Mutating a minibinder against a YceI-like protein from Mesonia

The target, a lipid/polyisoprenoid-binding YceI-like domain-containing protein from Mesonia: MINLIVKLVFFLAIAQTYAQSGTVRIEVRTNVNKFTCSCDEESFVCREFDANQKVLKLPLASFSCPKRMIEKDLVELFEAEKYPHISIEIIDYVESNSIISAAIKITIKEVEKVYQLQLGETYDSEGFYFTGSQELNLTDYHIEPPVKALGLVKVKPVVDIEFRIPEEFVIN

The starting minibinder, 67 residues long: MDVDPREIREFVINLARLLRGAPSPEDFKRILREALSYAEDILEEIIKDPELREIMERIIELYRALQ

The predicted pose of the binder on its target:
């Protein structure tokens, strides 16, 4: 009896680890390389505004980067003490001939910007997901890219946000 | 991502130059730590070039000597 319960809990933990959850990734480029910071679905916060308007909140403290120094810099540069989340909102979308065209508002710090892009859709055992990518310029959000090692490493101001987000978090 | 091999070479040479001019062991360690924290993955490209590999090996030896 106890061995069966332990095996069931272990199996569920493994299944949860292998489940392909949603994610939001920020791909950063420097003069010499690139790296990715990511926030996984387990950390997503969904807030509902004015009847049927949903906003996806991504806690900055939940982003995982390749090194702890980068994680600290992300939190500091995005001023996470004052603005603890990145927000993503689908303002409108239209599906025609299996193409989803959407207006997406991305909020970082005090700045909101609306982007027009085509979304993909994926389906798995966990549900329906929107997929897509969007270039952002950090300077538009009043974020200066970091310069490290006395200028030897220069982070470029344009980053790519790639996302796979559950549809239920952003639409009704 | 395709990084120009000249960018990698320039990075190594300039890193060595900066570390040679570091005013203290603490500044040496900080410069190297920042470079490796943001760009460590280029080490795989560095070791493919014997000249750059030798430069990096000397830098690492100096780092170990400073503790």
């Amino acid at each position: 009896m106890i061995n069966l319960i332990v095996k069931l809990v272990f199996f569920l933990a493994i299944a949860q680890t292998y489940a392909q959850s949603g994610t939001v990734r920020i791909e950063v480029r420097t003069n010499v390389n690139k790296f990715t910071c990511s926030c996984d679905e387990e950390s997503f916060v969904c807030r509902e505004f004015d009847a049927n308007q949903k906003v996806l909140k991504l806690p900055l403290a939940s982003f995982s980067c390749p090194k702890r120094m980068i994680e600290k810099d992300l939190v500091e540069l995005f001023e996470a003490e004052k603005y603890p989340h990145i927000s993503i909102e689908i303002i409108d979308y239209v599906e025609s001939n299996s193409i989803i065209s959407a207006a997406i508002k991305i909020t970082i710090k005090e700045v909101e910007k609306v982007y027009q892009l085509q979304l993909g859709e994926t389906y798995d055992s966990e549900g329906f997901y929107f997929t897509g990518s969007q270039e952002l310029n950090l300077t538009d959000y009043h974020i200066e890219p970091p310069v490290k090692a006395l200028g030897l490493v220069k982070v470029k101001p344009v980053v790519d946000i790639e996302f796979r987000i559950p549809e239920e978090f952003v639409i009704n | 991502m395709d990084v120009d091999p000249r960018e990698i070479r320039e990075f190594v040479i300039n890193l060595a130059r900066l570390l040679r001019g570091a005013p203290s062991p603490e500044d040496f360690k900080r410069i190297l730590r920042e470079a490796l924290s943001y760009a460590e993955d280029i080490l795989e490209e560095i070791i493919k070039d014997p000249e750059l590999r030798e430069i990096m090996e000397r830098i690492i030896e100096l780092y170990r000597a400073l503790q």

The site was mostly loops, including target N31, V32, N33, K67, K148, A149, L150, L152 and V153, with K34 and F35 on a strand and M69 and D73 in helical structure. Two binder helices faced it. All structures and outcomes here were computed by a predictive model, and none was measured. Each candidate was made from, and compared with, the best design so far, called the parent.

1. I42→D replaced a side chain on the binder's second helix that lay against target V32. The candidate was far less likely to bind, by the model, and had no reliable pose. Putting a charge beside a nonpolar valine probably cost both packing and hydration.

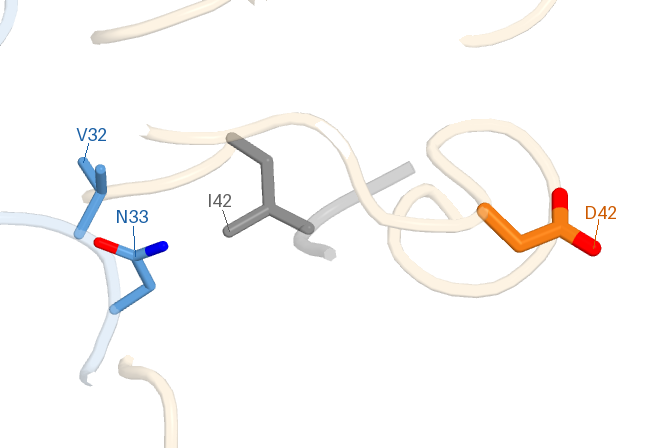
I42→D near target V32 and N33, overlaid on the parent's pose, with the old side chain gray, the new one orange and target residues blue. Throughout, dashed lines are the polar contacts of just the one model drawn; the text counts only contacts that most of the models share.

2. Y38→W changed a second-helix residue that touched target F35, M69, I70, K148 and V155 and hydrogen-bonded to D73. It outperformed the start in silico and became the parent. The tryptophan kept a backbone hydrogen bond to target N33, lost the D73 bond and reached A149. Binder E7 and I8 also met target N31 and V32, so the benefit may have come from a resettled interface.

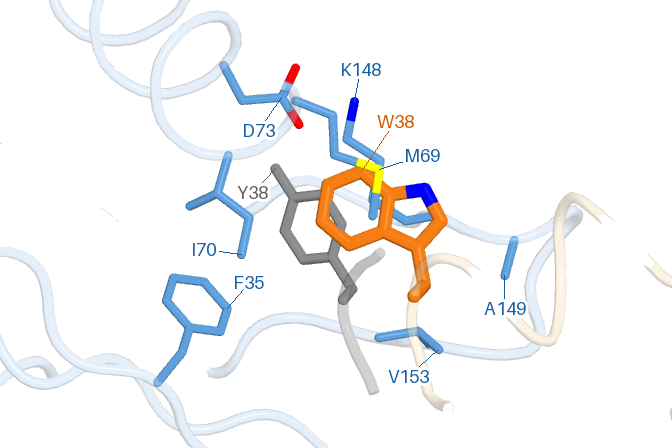
Y38→W among target F35, M69, I70, D73, K148, A149 and V153.

3. E7→L altered the first helix where it met target N31. The mutation was predicted to destabilize the complex severely. Leucine still reached the asparagine, but binder I8 lost target V32 and W38 lost I70. A polar neighbor may suit glutamate better than leucine.

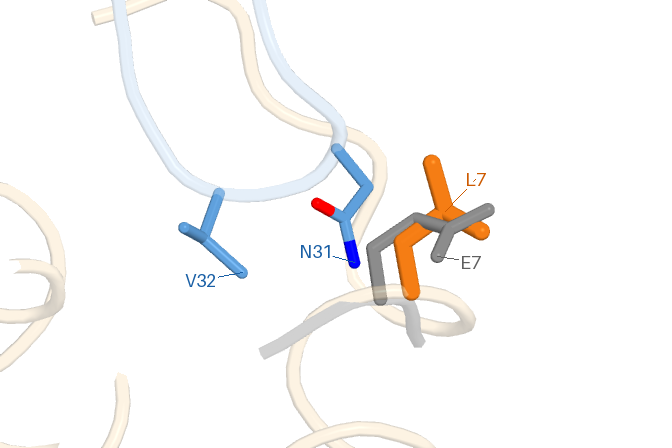
E7→L beside target N31 and V32.

4. R20→A and F28→Y changed residues with no lasting target contact, while W38→Y removed the indole from target M69, I70, K148 and A149. This candidate was expected to be a stronger binder, and all three mutations were carried forward. Y38 regained its hydrogen bond to target D73. The other two stayed off the interface but presumably mattered, since they alone distinguished this design from the start.

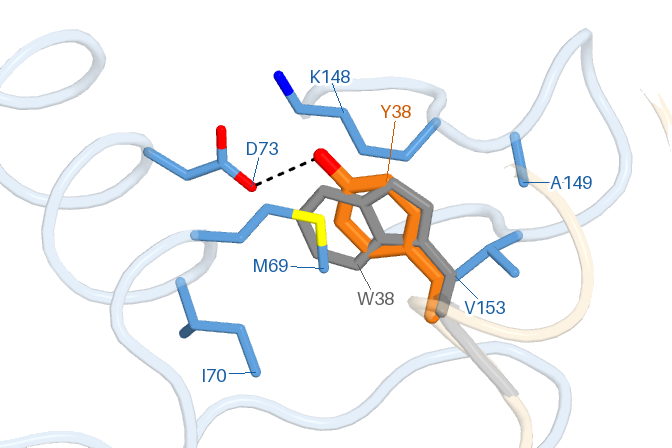
W38→Y among target M69, I70, D73, K148, A149 and V153.

5. D41→E lengthened a second-helix side chain that hydrogen-bonded to target N33. It underperformed badly in silico. Glutamate still touched the asparagine but no longer bonded to it. With charge unchanged, the extra methylene probably misplaced the carboxylate.

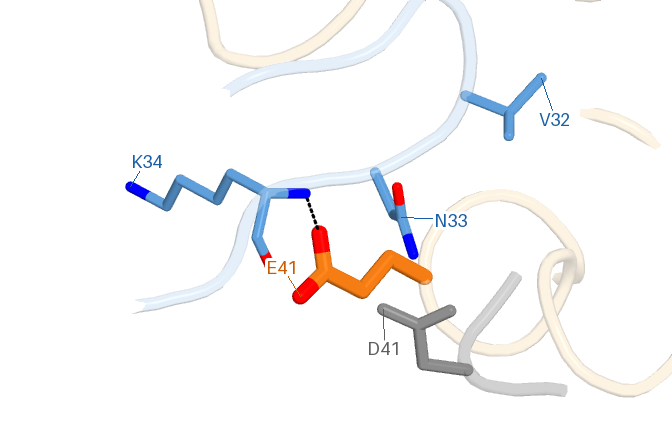
D41→E near target V32, N33 and K34.

6. L15→W, A39→K and E40→K came together. L15 had rested on target L152, A39 had grazed V32, N33 and V153, and E40 had formed a salt bridge with K67. The model made binding much less likely. W15 kept its partner, but neither lysine held a contact, and binder Y38 lost its backbone bond to target N33. Reversing the charge opposite target K67 was one plausible cause.

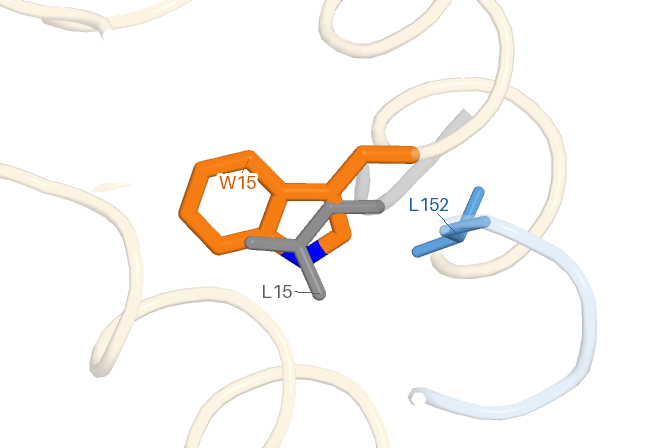
L15→W beside target L152.

7. A39→Y, alone, enlarged the small residue skirting target V32, N33 and V153. A much weaker binder was predicted. The tyrosine found no stable partner, while neighboring Y38 lost target M69 and its backbone bond to N33. Bulk here probably disturbed how the helix sat.

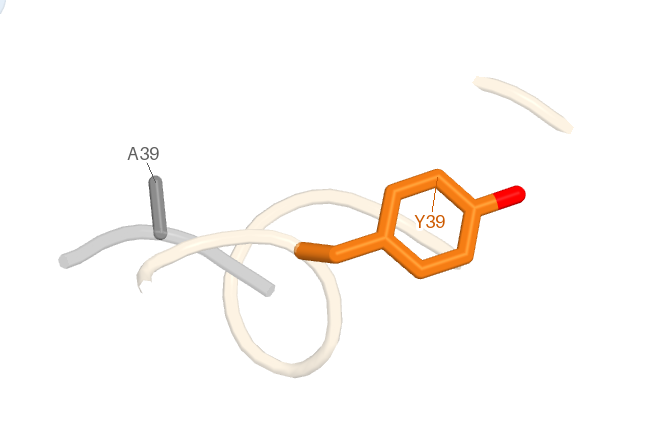
A39→Y, with the parent overlaid on the new pose and no target residue near enough to draw.

8. F11→Y, Y38→T and A39→Y changed the ring against target V32 and L152, the ring bonded to D73, and the adjacent alanine. The candidate fell far below the parent in silico, without a dependable pose. A39→Y had been damaging alone, so the cost of the other two could not be read.

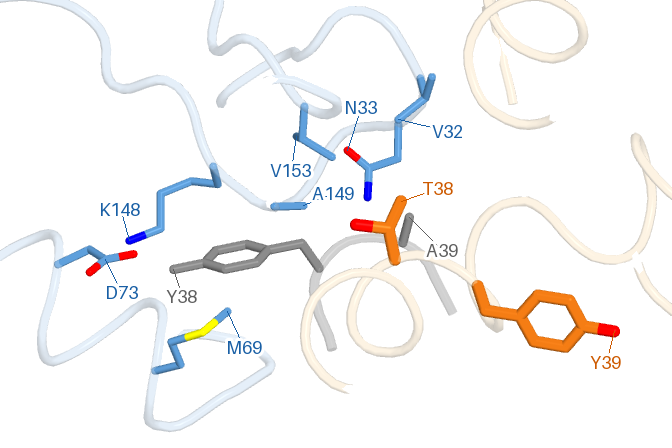
Y38→T and A39→Y near target V32, N33, M69, D73, K148, A149 and V153.

9. E34→S shortened a residue lying on target A149 and L150, L36→K replaced one just brushing K67, and Y38→W exchanged the ring at D73. Together they were predicted to destabilize the complex greatly. W38 made broad contacts and even bonded to target D73, but S34 lost A149, and binder S37 lost its backbone bond to K67. Extensive packing by one residue apparently could not offset the other changes.

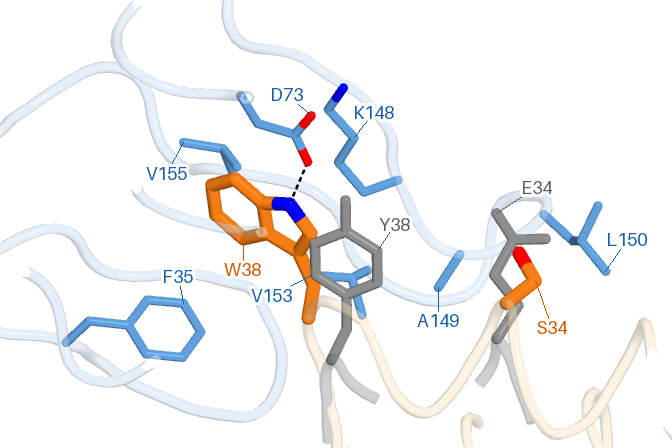
Y38→W and E34→S near target F35, D73, K148, A149, L150, V153 and V155.

10. L15→K, E40→Q and D41→E altered the partners of target L152, K67 and N33, respectively. Binding became far less likely, by the model, and no trustworthy pose emerged. D41→E might have sufficed, though charging a hydrophobic contact and neutralizing a salt bridge could both have added to the loss.

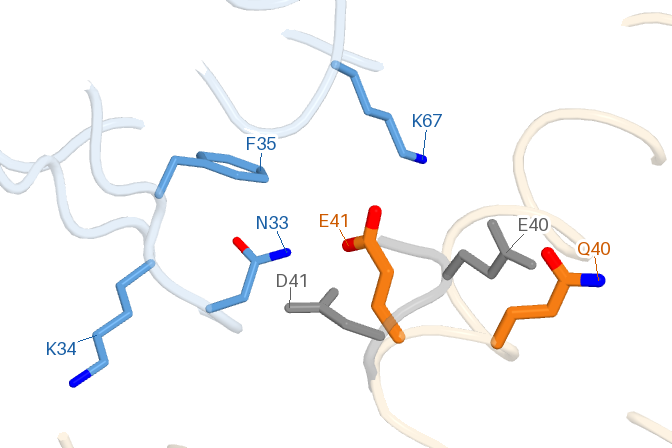
D41→E and E40→Q, overlaid on the parent's pose, near target N33, K34, F35 and K67.

11. D27→E extended a second-helix residue with no regular target contact. The candidate performed about as well as the parent in silico and was not kept. Glutamate also stayed clear of the target, which probably explained the indifference.

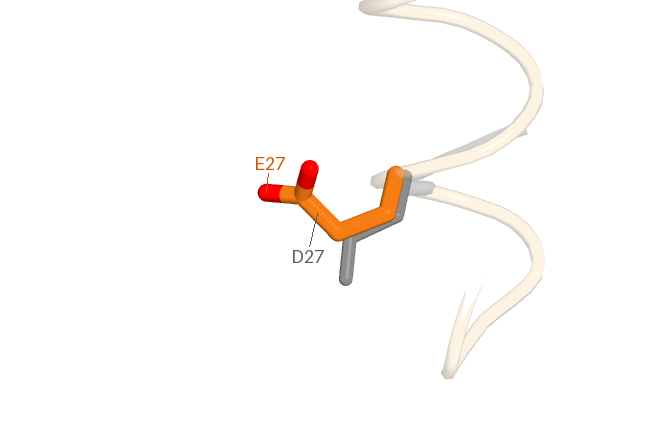
D27→E, with no target residue near enough to draw.

12. N14→R replaced a first-helix residue at the fringe of target L152. It was expected to be a weaker binder. Arginine settled against that leucine, but binder L18 shifted from it to L150, and E7 and I8 lost their contacts. The long side chain may have displaced better packing.

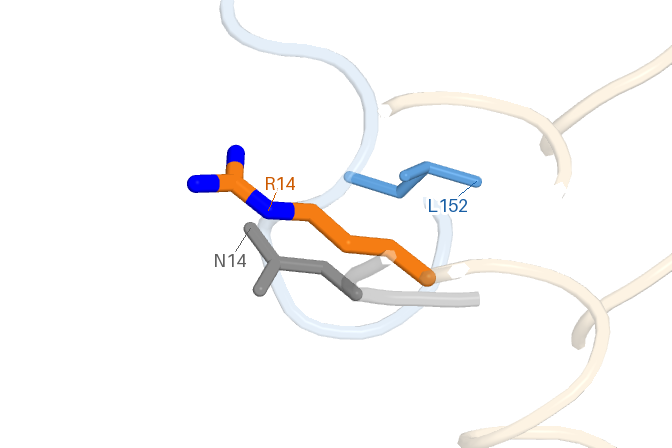
N14→R beside target L152.

13. E7→L, L36→Q and D41→H changed the contact with target N31, a glancing one with K67, and the hydrogen bond to N33. The trio underperformed in silico. H41 held no contact, L7 only skimmed its partner, and binder I8 and F11 left target V32. Loosening along this target loop was a likely cause.

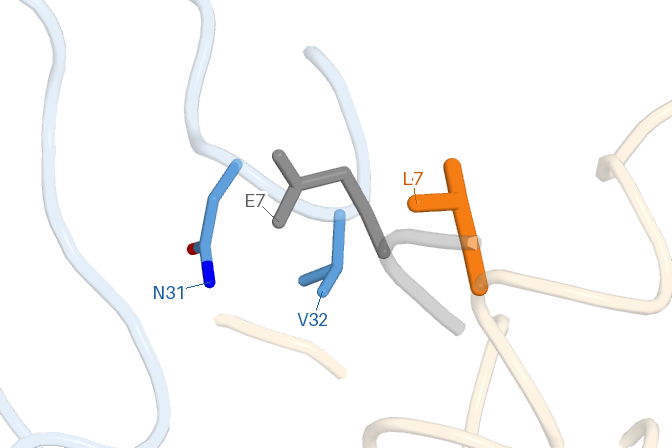
E7→L near target N31 and V32.

14. E7→S and N14→L changed residues by target N31 and L152, while S37→W replaced a serine that touched M69 and bonded through its backbone to K67. The candidate was predicted to be a far weaker binder, with no credible pose. Tryptophan may have crowded this close approach, but its effect was not isolated.

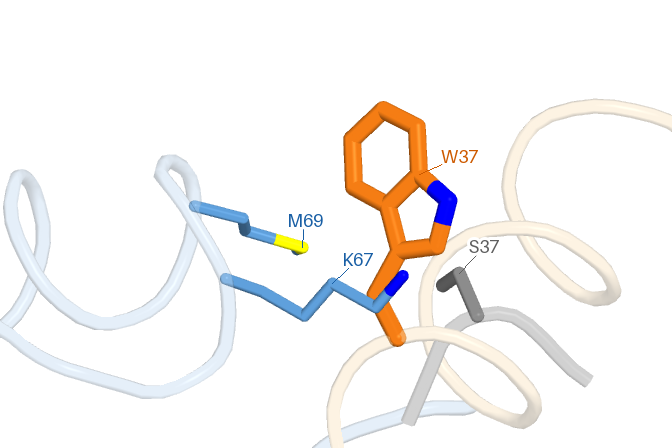
S37→W near target K67 and M69.

15. Y38→W was tried alone on the current parent, whose tyrosine hydrogen-bonded to target D73. By the model, it was less likely to bind. The indole added target I70 and V153 but gave up D73. That bond may have been worth more here, although the same mutation had helped the starting design. The preference apparently depended on binder positions 20 and 28, in a way the contacts did not explain.

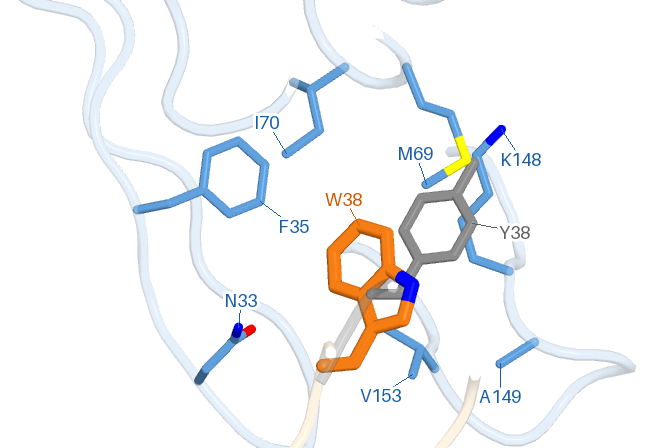
Y38→W among target N33, F35, M69, I70, K148, A149 and V153.

16. D27→E and E44→P changed residues away from the target, and E34→L replaced the glutamate on target A149 and L150. The set was predicted to stabilize the complex and became the parent. L34 kept both partners, plausibly matching their nonpolar character better. D27→E had been neutral alone, but the leucine's contribution could not be separated from that of the proline, which made no steady contact.

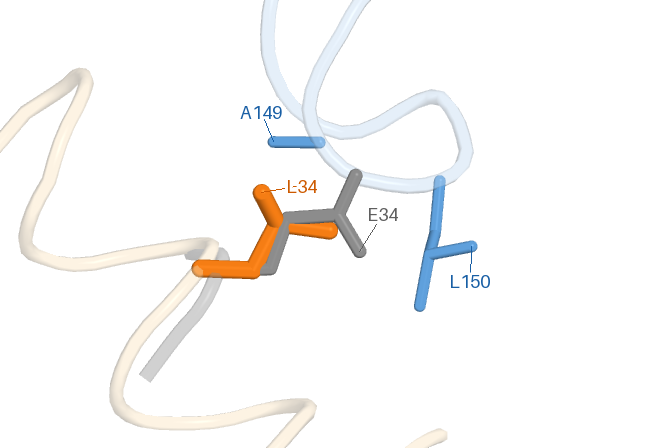
E34→L beside target A149 and L150.

17. V3→M, S37→V and D41→E changed an N-terminal loop contact with target V32, the serine at K67 and M69, and the aspartate at N33. The candidate underperformed by a wide margin in silico. M3 kept its partner, but V37 lost the backbone bond, and E41 bonded to the backbone of target K34 instead of to N33. Glutamate again seemed a poor fit.

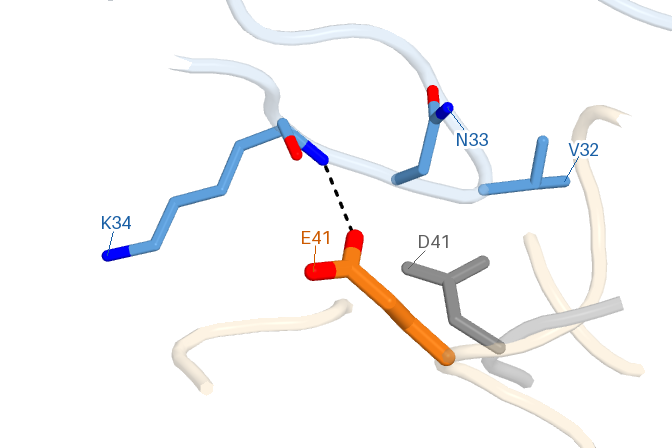
D41→E near target V32, N33 and K34.

18. F11→G removed the ring on target V32 and L152, R30→F changed a marginal contact with L150, and S37→Y enlarged the serine by K67 and M69. A much weaker binder was expected, and the pose was unresolved. Lost packing, a helix loosened by glycine, or crowding at position 37 could each have contributed.

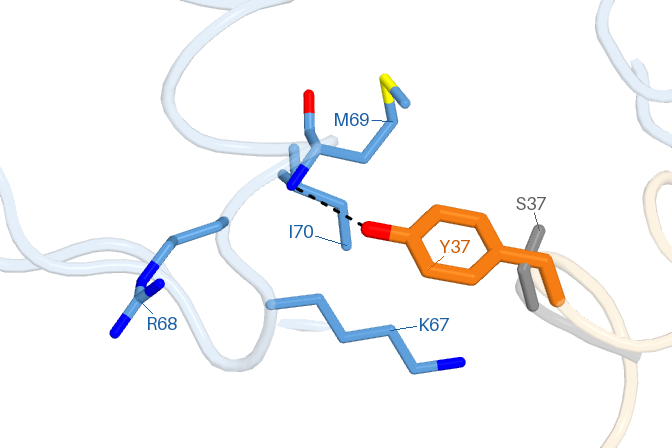
S37→Y near target K67, R68, M69 and I70.

The best design was candidate 16, carrying R20→A, D27→E, F28→Y, E34→L and E44→P. It far outperformed the start in silico and had a confidently predicted interface.

Its sequence: MDVDPREIREFVINLARLLAGAPSPEEYKRILRLALSYAEDILPEIIKDPELREIMERIIELYRALQ

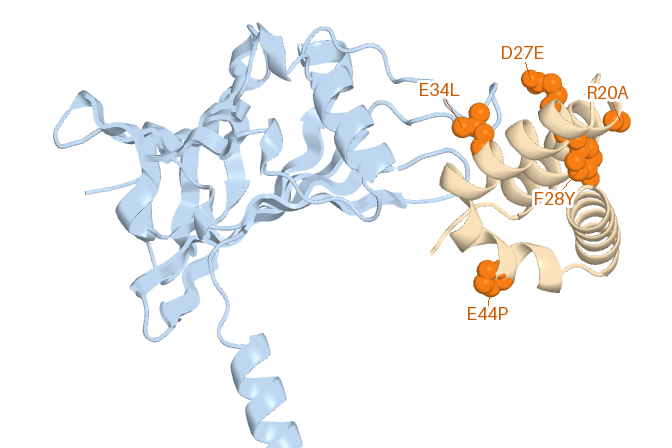
The final complex, with the target pale blue, the binder pale orange and side chains that differ from the start as orange spheres.

For this target, the predictions favored nonpolar cover for its hydrophobic loop residues: binder V3, I8, F11 and I42 on target V32; F11, L15 and L18 on target L152; and I31 and L34 at the target's A149–L150 stretch. They also favored well-placed polar partners: binder D41 for target N33, E7 beside N31, and E40 opposite K67. Position 38 called for an aromatic ring against target M69 and K148, with tyrosine bonded to D73 preferred once A20 and Y28 were present. Small residues appeared best at binder positions 37 and 39, near backbone hydrogen bonds, although the evidence for 37 came only from combined mutations. The predictions argued against aspartate at 42, leucine at 7, arginine at 14, bulk at 39 and a longer acid at 41.